Scientist: A leucine on a helix of IscX, an Fe-S cluster assembly protein from Anaerolineae, sits amid the side chains of our starting nanobody.

The target is MSHQPDCEPLTWEGTHALALALHEAHPQVNLDEVSLEQLRQWVLALPCFVDDPALAHEGLLMAVLREWLEIVLEEAVSR

The nanobody, numbered sequentially along its chain, is QVQLQESGGGLVQAGGSLRLSCAASGTISRIGVAGWYRQAPGKERELVAGILSTGVTLYADSVKSRFTISRDNAKNTVYLQMNSLKPEDTAVYYCAADLEDDPGEFYWGQGTQVTVSS

Modelled complex:
Amino acid sequence: MSHQPDCEPLTWEGTHALALALHEAHPQVNLDEVSLEQLRQWVLALPCFVDDPALAHEGLLMAVLREWLEIVLEEAVSR
Amino acid sequence: QVQLQESGGGLVQAGGSLRLSCAASGTISRIGVAGWYRQAPGKERELVAGILSTGVTLYADSVKSRFTISRDNAKNTVYLQMNSLKPEDTAVYYCAADLEDDPGEFYWGQGTQVTVSS
Repeated sequence: MSHQPDCEPLTWEGTHALALALHEAHPQVNLDEVSLEQLRQWVLALPCFVDDPALAHEGLLMAVLREWLEIVLEEAVSR
Repeated sequence: QVQLQESGGGLVQAGGSLRLSCAASGTISRIGVAGWYRQAPGKERELVAGILSTGVTLYADSVKSRFTISRDNAKNTVYLQMNSLKPEDTAVYYCAADLEDDPGEFYWGQGTQVTVSS
């Protein structure tokens, strides 16, 4: 039985929450340079990620990347 | 000095089409992340569409299926094809983009007016 996480658990279905966590972990990323494989590796490295790595399919990764793009573009408006 | 310039706006009847262009100048760096935004009188500026050079795109629900964002890296230009235009699409349209050599530093164009009459 694993210990409780120090933070909200992250799963593949929570694409917006994943994108927020990725943005906080990689605030200076150039999204044009992020491959889906790099994205997968970064999701798996998130401290609060608790889902099965084998469940990641291209559609989920694209949805996460799209959510991340939205965050970056909305921040451009707020500055 | 880096500049973004929008063009292609104008007056069009409902149901019509327009193509907006946003060209980057004053740099040899390629456009990185880019987006189109719009602001109607009395409203906040809102994201309309976004694009990565890899072809990943995103659209606001209000324009999905009617608008298409695209880019031509050789011309360092981003486009917004707007079809089936409605009076509620009337706004000043702005492009914003960062450059590949300085991610996160966004430049803004001065805007182009789109007016859709009923």

What surrounds that leucine?

Colleague: That is target L73, met by the binder's V33 and F106 and its framework residues Y37 and L47. Nearby on the target are nonpolar L31, L69 and V77 and acidic D32. All structures and outcomes here are computed, with no experiment behind them.

Scientist: The first round is G32K/G50N/L58K. In CDR1, G32 grazes target D32. In CDR2, G50 grazes target L69 and L73, while L58 rests against L69 and E70.

Colleague: Predicted affinity decreases sharply, and no reliable complex emerges. Asparagine may crowd the target's leucines, but any of these mutations could be responsible.

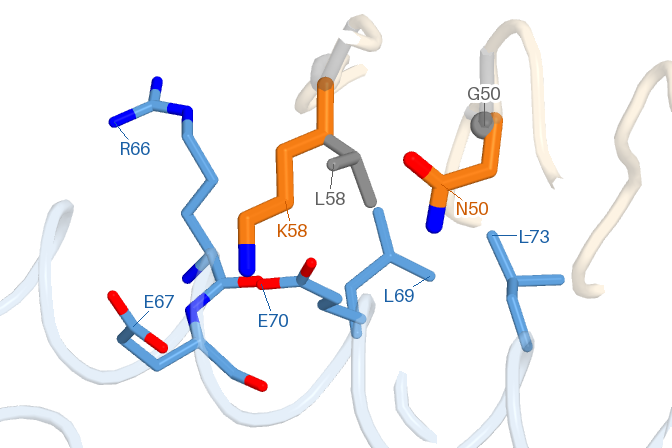
Binder L58K and G50N, overlaid on the earlier pose near target L69, E70 and L73, with old side chains gray, new ones orange and target residues blue. In every panel, a dashed line is a polar contact in that particular model; only those that persist from model to model count as bonds in the text.

Scientist: What about G35D/T54I/E105R? G35 in CDR1 brushes target L73, T54 in CDR2 brushes D32, and E105 in CDR3 has no lasting partner.

Colleague: It ranks far lower, with an uncertain placement. Burying aspartate beside a leucine could be costly.

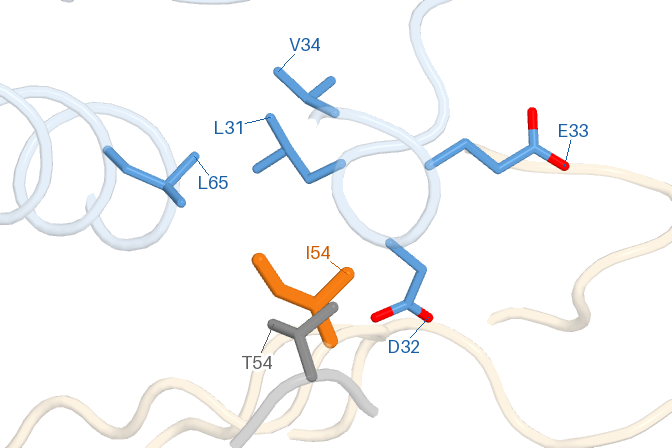
T54I overlaid on the earlier pose, near target L31 and D32.

Scientist: And A34S/F106I? A34 in CDR1 skims target L73, and F106 in CDR3 covers V72, L73 and A76.

Colleague: It comes out behind in the prediction. S34 still skims L73, but I106 reaches only A76, so losing the ring's broad nonpolar cover is the likely cause.

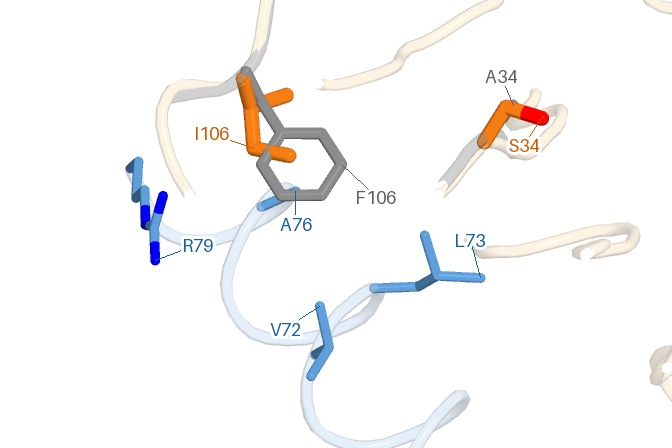
F106I and A34S beside target V72, L73 and A76.

Scientist: Take G50L/L58F/G104D. G50 and L58 lie over target L69, and the backbone of G104 in CDR3 hydrogen-bonds to target R79.

Colleague: It is expected to be a much weaker binder, with no dependable pose. Extra bulk in CDR2 may hold the helix away.

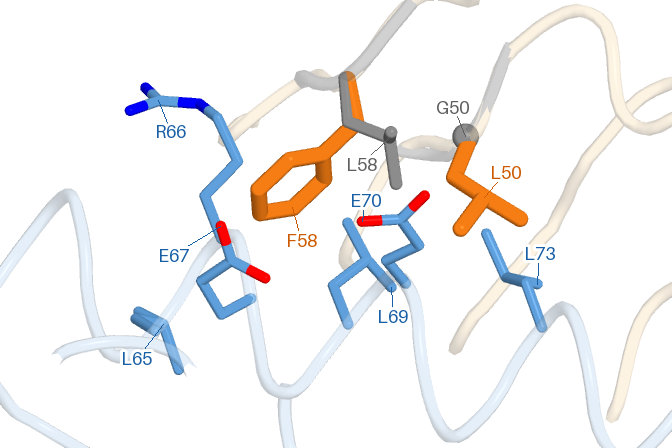
L58F and G50L overlaid on the earlier pose, near target L69, E70 and L73.

Scientist: How does G50S/F106P fare, changing the glycine near target L69 and the ring over V72, L73 and A76?

Colleague: It is predicted to diminish binding greatly, and its position is unresolved. Proline removes both the ring and a backbone NH, and even serine might be cramped at 50.

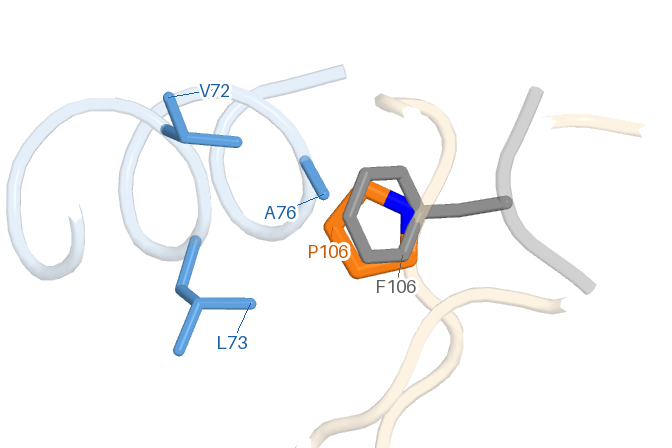
F106P beside target V72, L73 and A76.

Scientist: Then G50I/F106I, at those same positions flanking target L73?

Colleague: It ranks far lower, without a credible complex. F106I did less harm when paired with A34S, which suggests that position 50 lacks room for isoleucine.

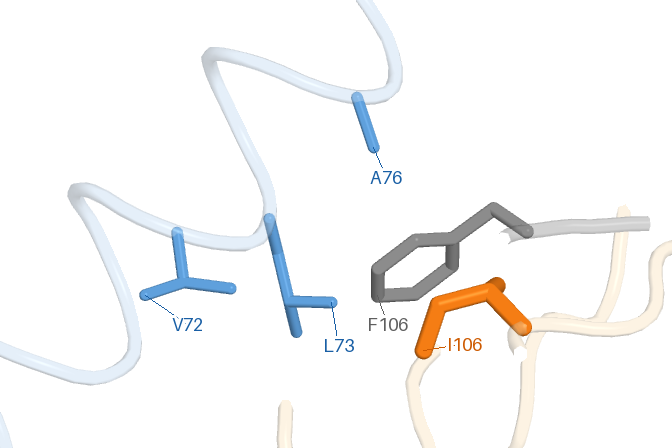
F106I beside target V72, L73 and A76.

Scientist: Consider V56I/E105I. V56 in CDR2 leans on target M62, while E105 makes no steady contact.

Colleague: Predicted affinity is essentially unchanged, so the starting design stays. I56 keeps M62, and I105 finds no partner either, so the interface seems to gain little.

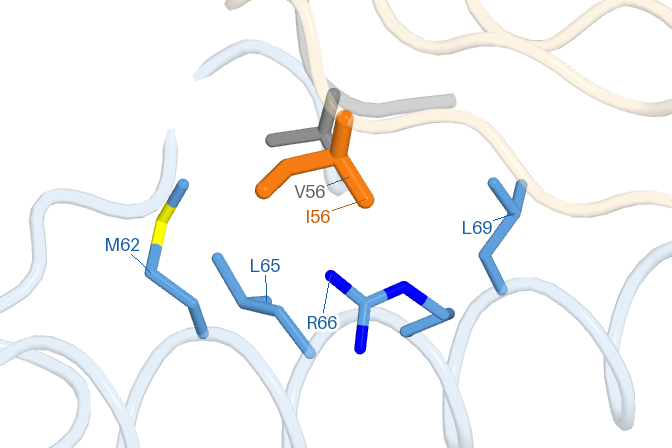
V56I beside target M62.

Scientist: What of V33F/L52A? V33 in CDR1 touches target L73 and makes a backbone hydrogen bond to D32. L52 in CDR2 nestles among target L31, D32, L65 and L69.

Colleague: It falls far behind in the prediction, with no trustworthy pose. Alanine probably leaves a hollow among the leucines, and phenylalanine may overfill the space next door.

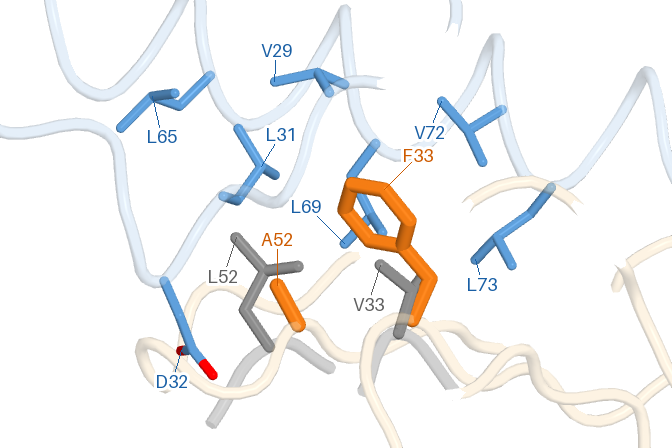
V33F and L52A among target L31, L65, L69 and L73.

Scientist: And G35L/L58N, where G35 grazes target L73 and L58 meets L69 and E70?

Colleague: Predicted affinity decreases steeply, and the binder has no clear placement. Leucine matches the local chemistry, so if position 35 is at fault, size is the likelier problem.

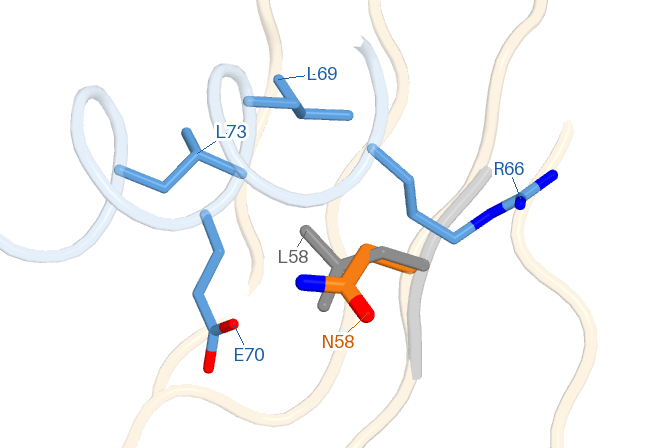
L58N overlaid on the earlier pose, near target L69 and E70.

Scientist: Next is T57A/L58T/G104Q. The backbones of T57 in CDR2 and G104 hydrogen-bond to target R66 and R79 respectively, and L58 lies against L69 and E70.

Colleague: This is predicted to boost binding and becomes the best design so far. Both backbone bonds survive, and T58 keeps L69. Q104 settles against target Q28 and hydrogen-bonds to the backbone of P27 and V29. That new hold on the loop plausibly helps, though no mutation is isolated.

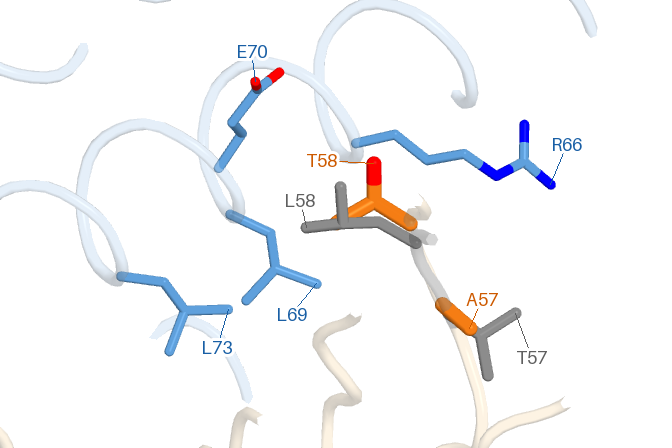
L58T and T57A beside target R66, L69 and E70.

Scientist: Building on that, what about G32L/G50F/Q104T? The glycines brush target D32 and the L69 and L73 pair, while Q104 holds the loop around Q28.

Colleague: It ranks much lower, with no convincing complex. Threonine may be too short for the loop, and a ring at 50 could collide with the helix.

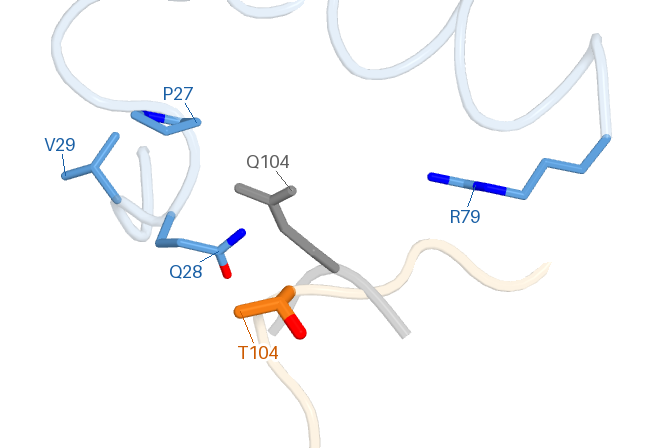
Q104T beside target P27, Q28 and V29.

Scientist: And G32I/G35L/Q104L, replacing the glycines near target D32 and L73 and that same loop-binding glutamine?

Colleague: A far weaker binder is expected, and its pose is uncertain. Leucine's side chain cannot make glutamine's hydrogen bonds, and filling either glycine position may add strain.

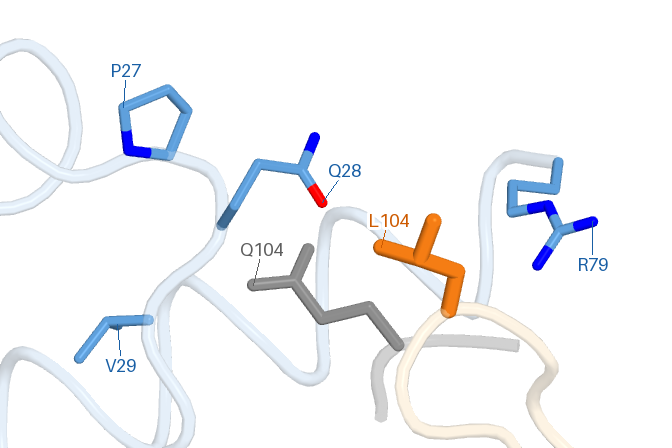
Q104L beside target P27, Q28 and V29.

Scientist: What happens with V33K/G35K/G50V? V33 rests on target L73, and both glycines lightly touch it.

Colleague: Predicted affinity decreases drastically, with no reliable placement. Lysines here would probably bury their charges against a nonpolar surface.

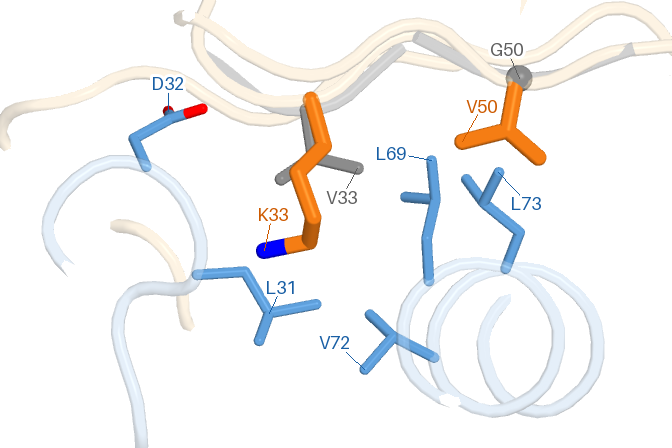
V33K and G50V overlaid on the earlier pose, near target L69 and L73.

Scientist: Take L52F/S53R/Q104I. L52 sits among target L31, L65 and L69, S53 in CDR2 hydrogen-bonds to D32 through backbone and side chain, and Q104 holds the loop.

Colleague: It comes out far behind in the prediction. F52 keeps the same leucines and R53 still bonds to D32, but I104 loses the loop and only grazes target R79. Binder D98 also comes near D32 as E100 moves away. The lost loop bonds may explain it, though F52 could fit poorly too.

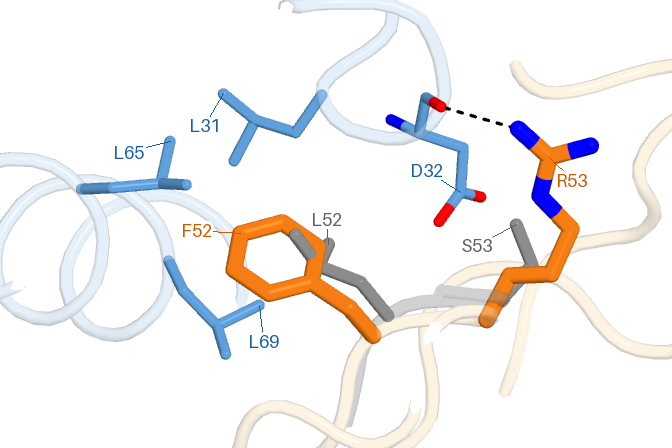
L52F and S53R beside target L31, D32, L65 and L69.

Scientist: How about S53R/E100V? S53 bonds to target D32, and E100 in CDR3 puts its negative charge close to that aspartate.

Colleague: Predicted affinity increases, making this the best design so far. R53 keeps the backbone bond and lies against D32, without a salt bridge, while V100 has no steady partner. Removing repulsion and adding positive charge could both help. S53R alone seems unlikely to explain the previous round's drop.

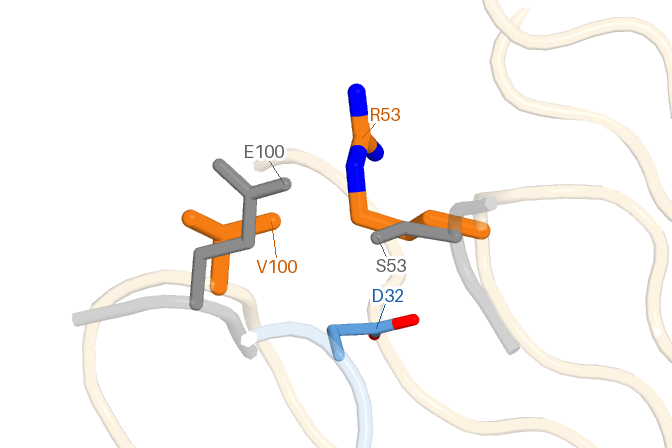
S53R and E100V near target D32.

Scientist: Then I31L/V33I/D98T? V33 touches target L73, while I31 in CDR1 and D98 in CDR3 have no regular contact.

Colleague: It ranks higher, and these mutations are carried forward too. I33 spans target L31 and L73 and makes a backbone bond to D32, so its extra carbon may fill a gap. Binder L31 and T98 stay off the target, though shedding another acid might contribute.

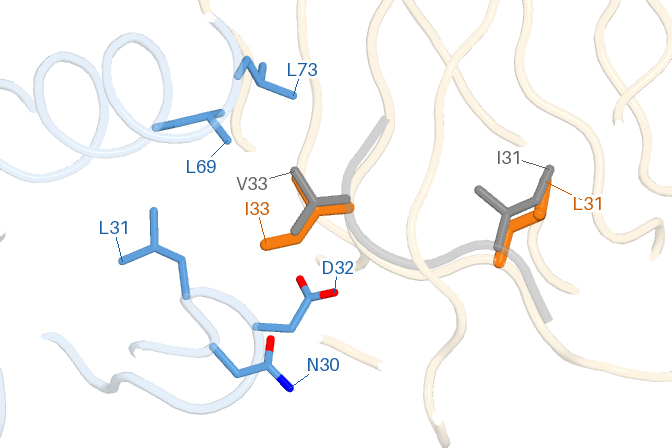
V33I and I31L near target L31, D32 and L73.

Scientist: And T58K/P103S? T58 now touches target L69 and E70, and P103 in CDR3 rests on N30.

Colleague: It ranks about level and isn't kept. S103 still meets N30. K58 gives up L69 but lies along target R66 and E70 and forms a salt bridge with E67, perhaps an even trade. That points toward the glycine mutations in the first round.

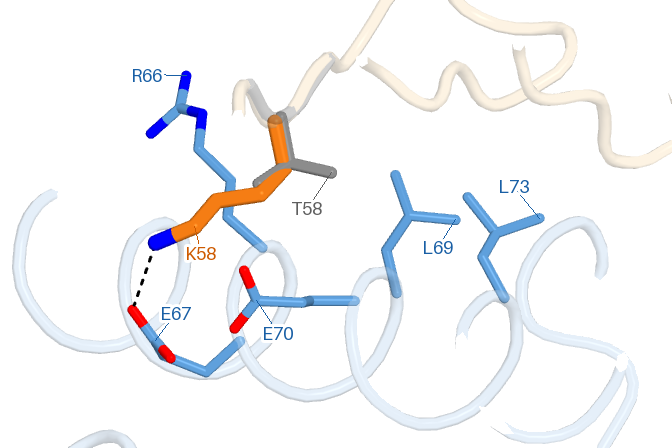
T58K beside target R66, E67 and E70.

Scientist: What about I33L/G35Y/V56D? I33 spans target L31 and L73, G35 skims L73, and V56 leans on M62.

Colleague: It is predicted to diminish binding heavily. Y35 reaches target L73, A76 and V77, L33 swaps L31 for L69, and D56 puts a charge against M62. Meanwhile binder Y37 and A57 lose their hydrogen bonds, and Q104 no longer rests on Q28. The tyrosine may wedge the interface out of place, despite its added contacts.

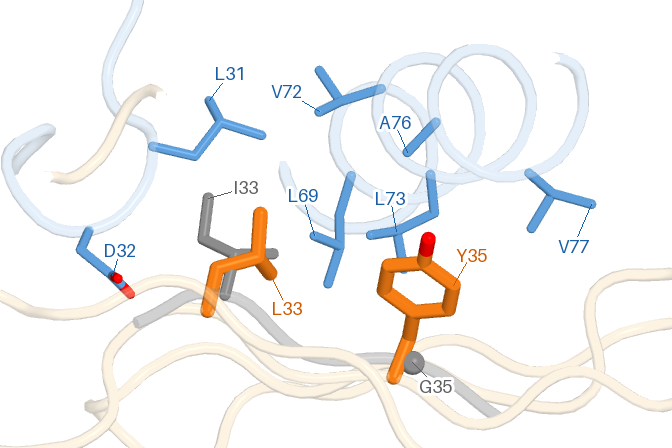
I33L and G35Y near target L69, L73, A76 and V77.

Scientist: Which design is best overall?

Colleague: The one carrying I31L/V33I/S53R/T57A/L58T/D98T/E100V/G104Q. It ranks far above the start, with a confidently modelled interface.

Its sequence is QVQLQESGGGLVQAGGSLRLSCAASGTISRLGIAGWYRQAPGKERELVAGILRTGVATYADSVKSRFTISRDNAKNTVYLQMNSLKPEDTAVYYCAATLVDDPQEFYWGQGTQVTVSS

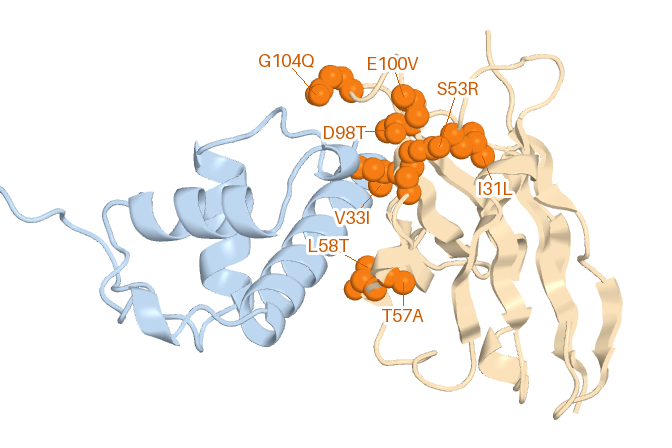
The whole final complex, target pale blue and binder pale orange, with side chains that differ from the start as orange spheres.

Scientist: So what does this target want from a binder?

Colleague: The predictions favor a close nonpolar fit around target L73 and its neighbors, using binder I33, L52, V56 and F106 plus framework Y37, L47 and W108. Y37 also hydrogen-bonds to the backbone of L73. At the edges, they favor backbone bonds from binder positions 33 and 53 to target D32 and from 57 to R66. Arginine suits 53, and glutamine suits 104, where it finally bonds to the backbone of target Q28. Position 58 accepts threonine or lysine.

They argue against acids near target D32, charges against the leucines, and smaller side chains at binder positions 52 and 106. They also favor keeping the binder's glycines at 32, 35 and 50. Every variant replacing one ranks far lower, although each carries other mutations as well.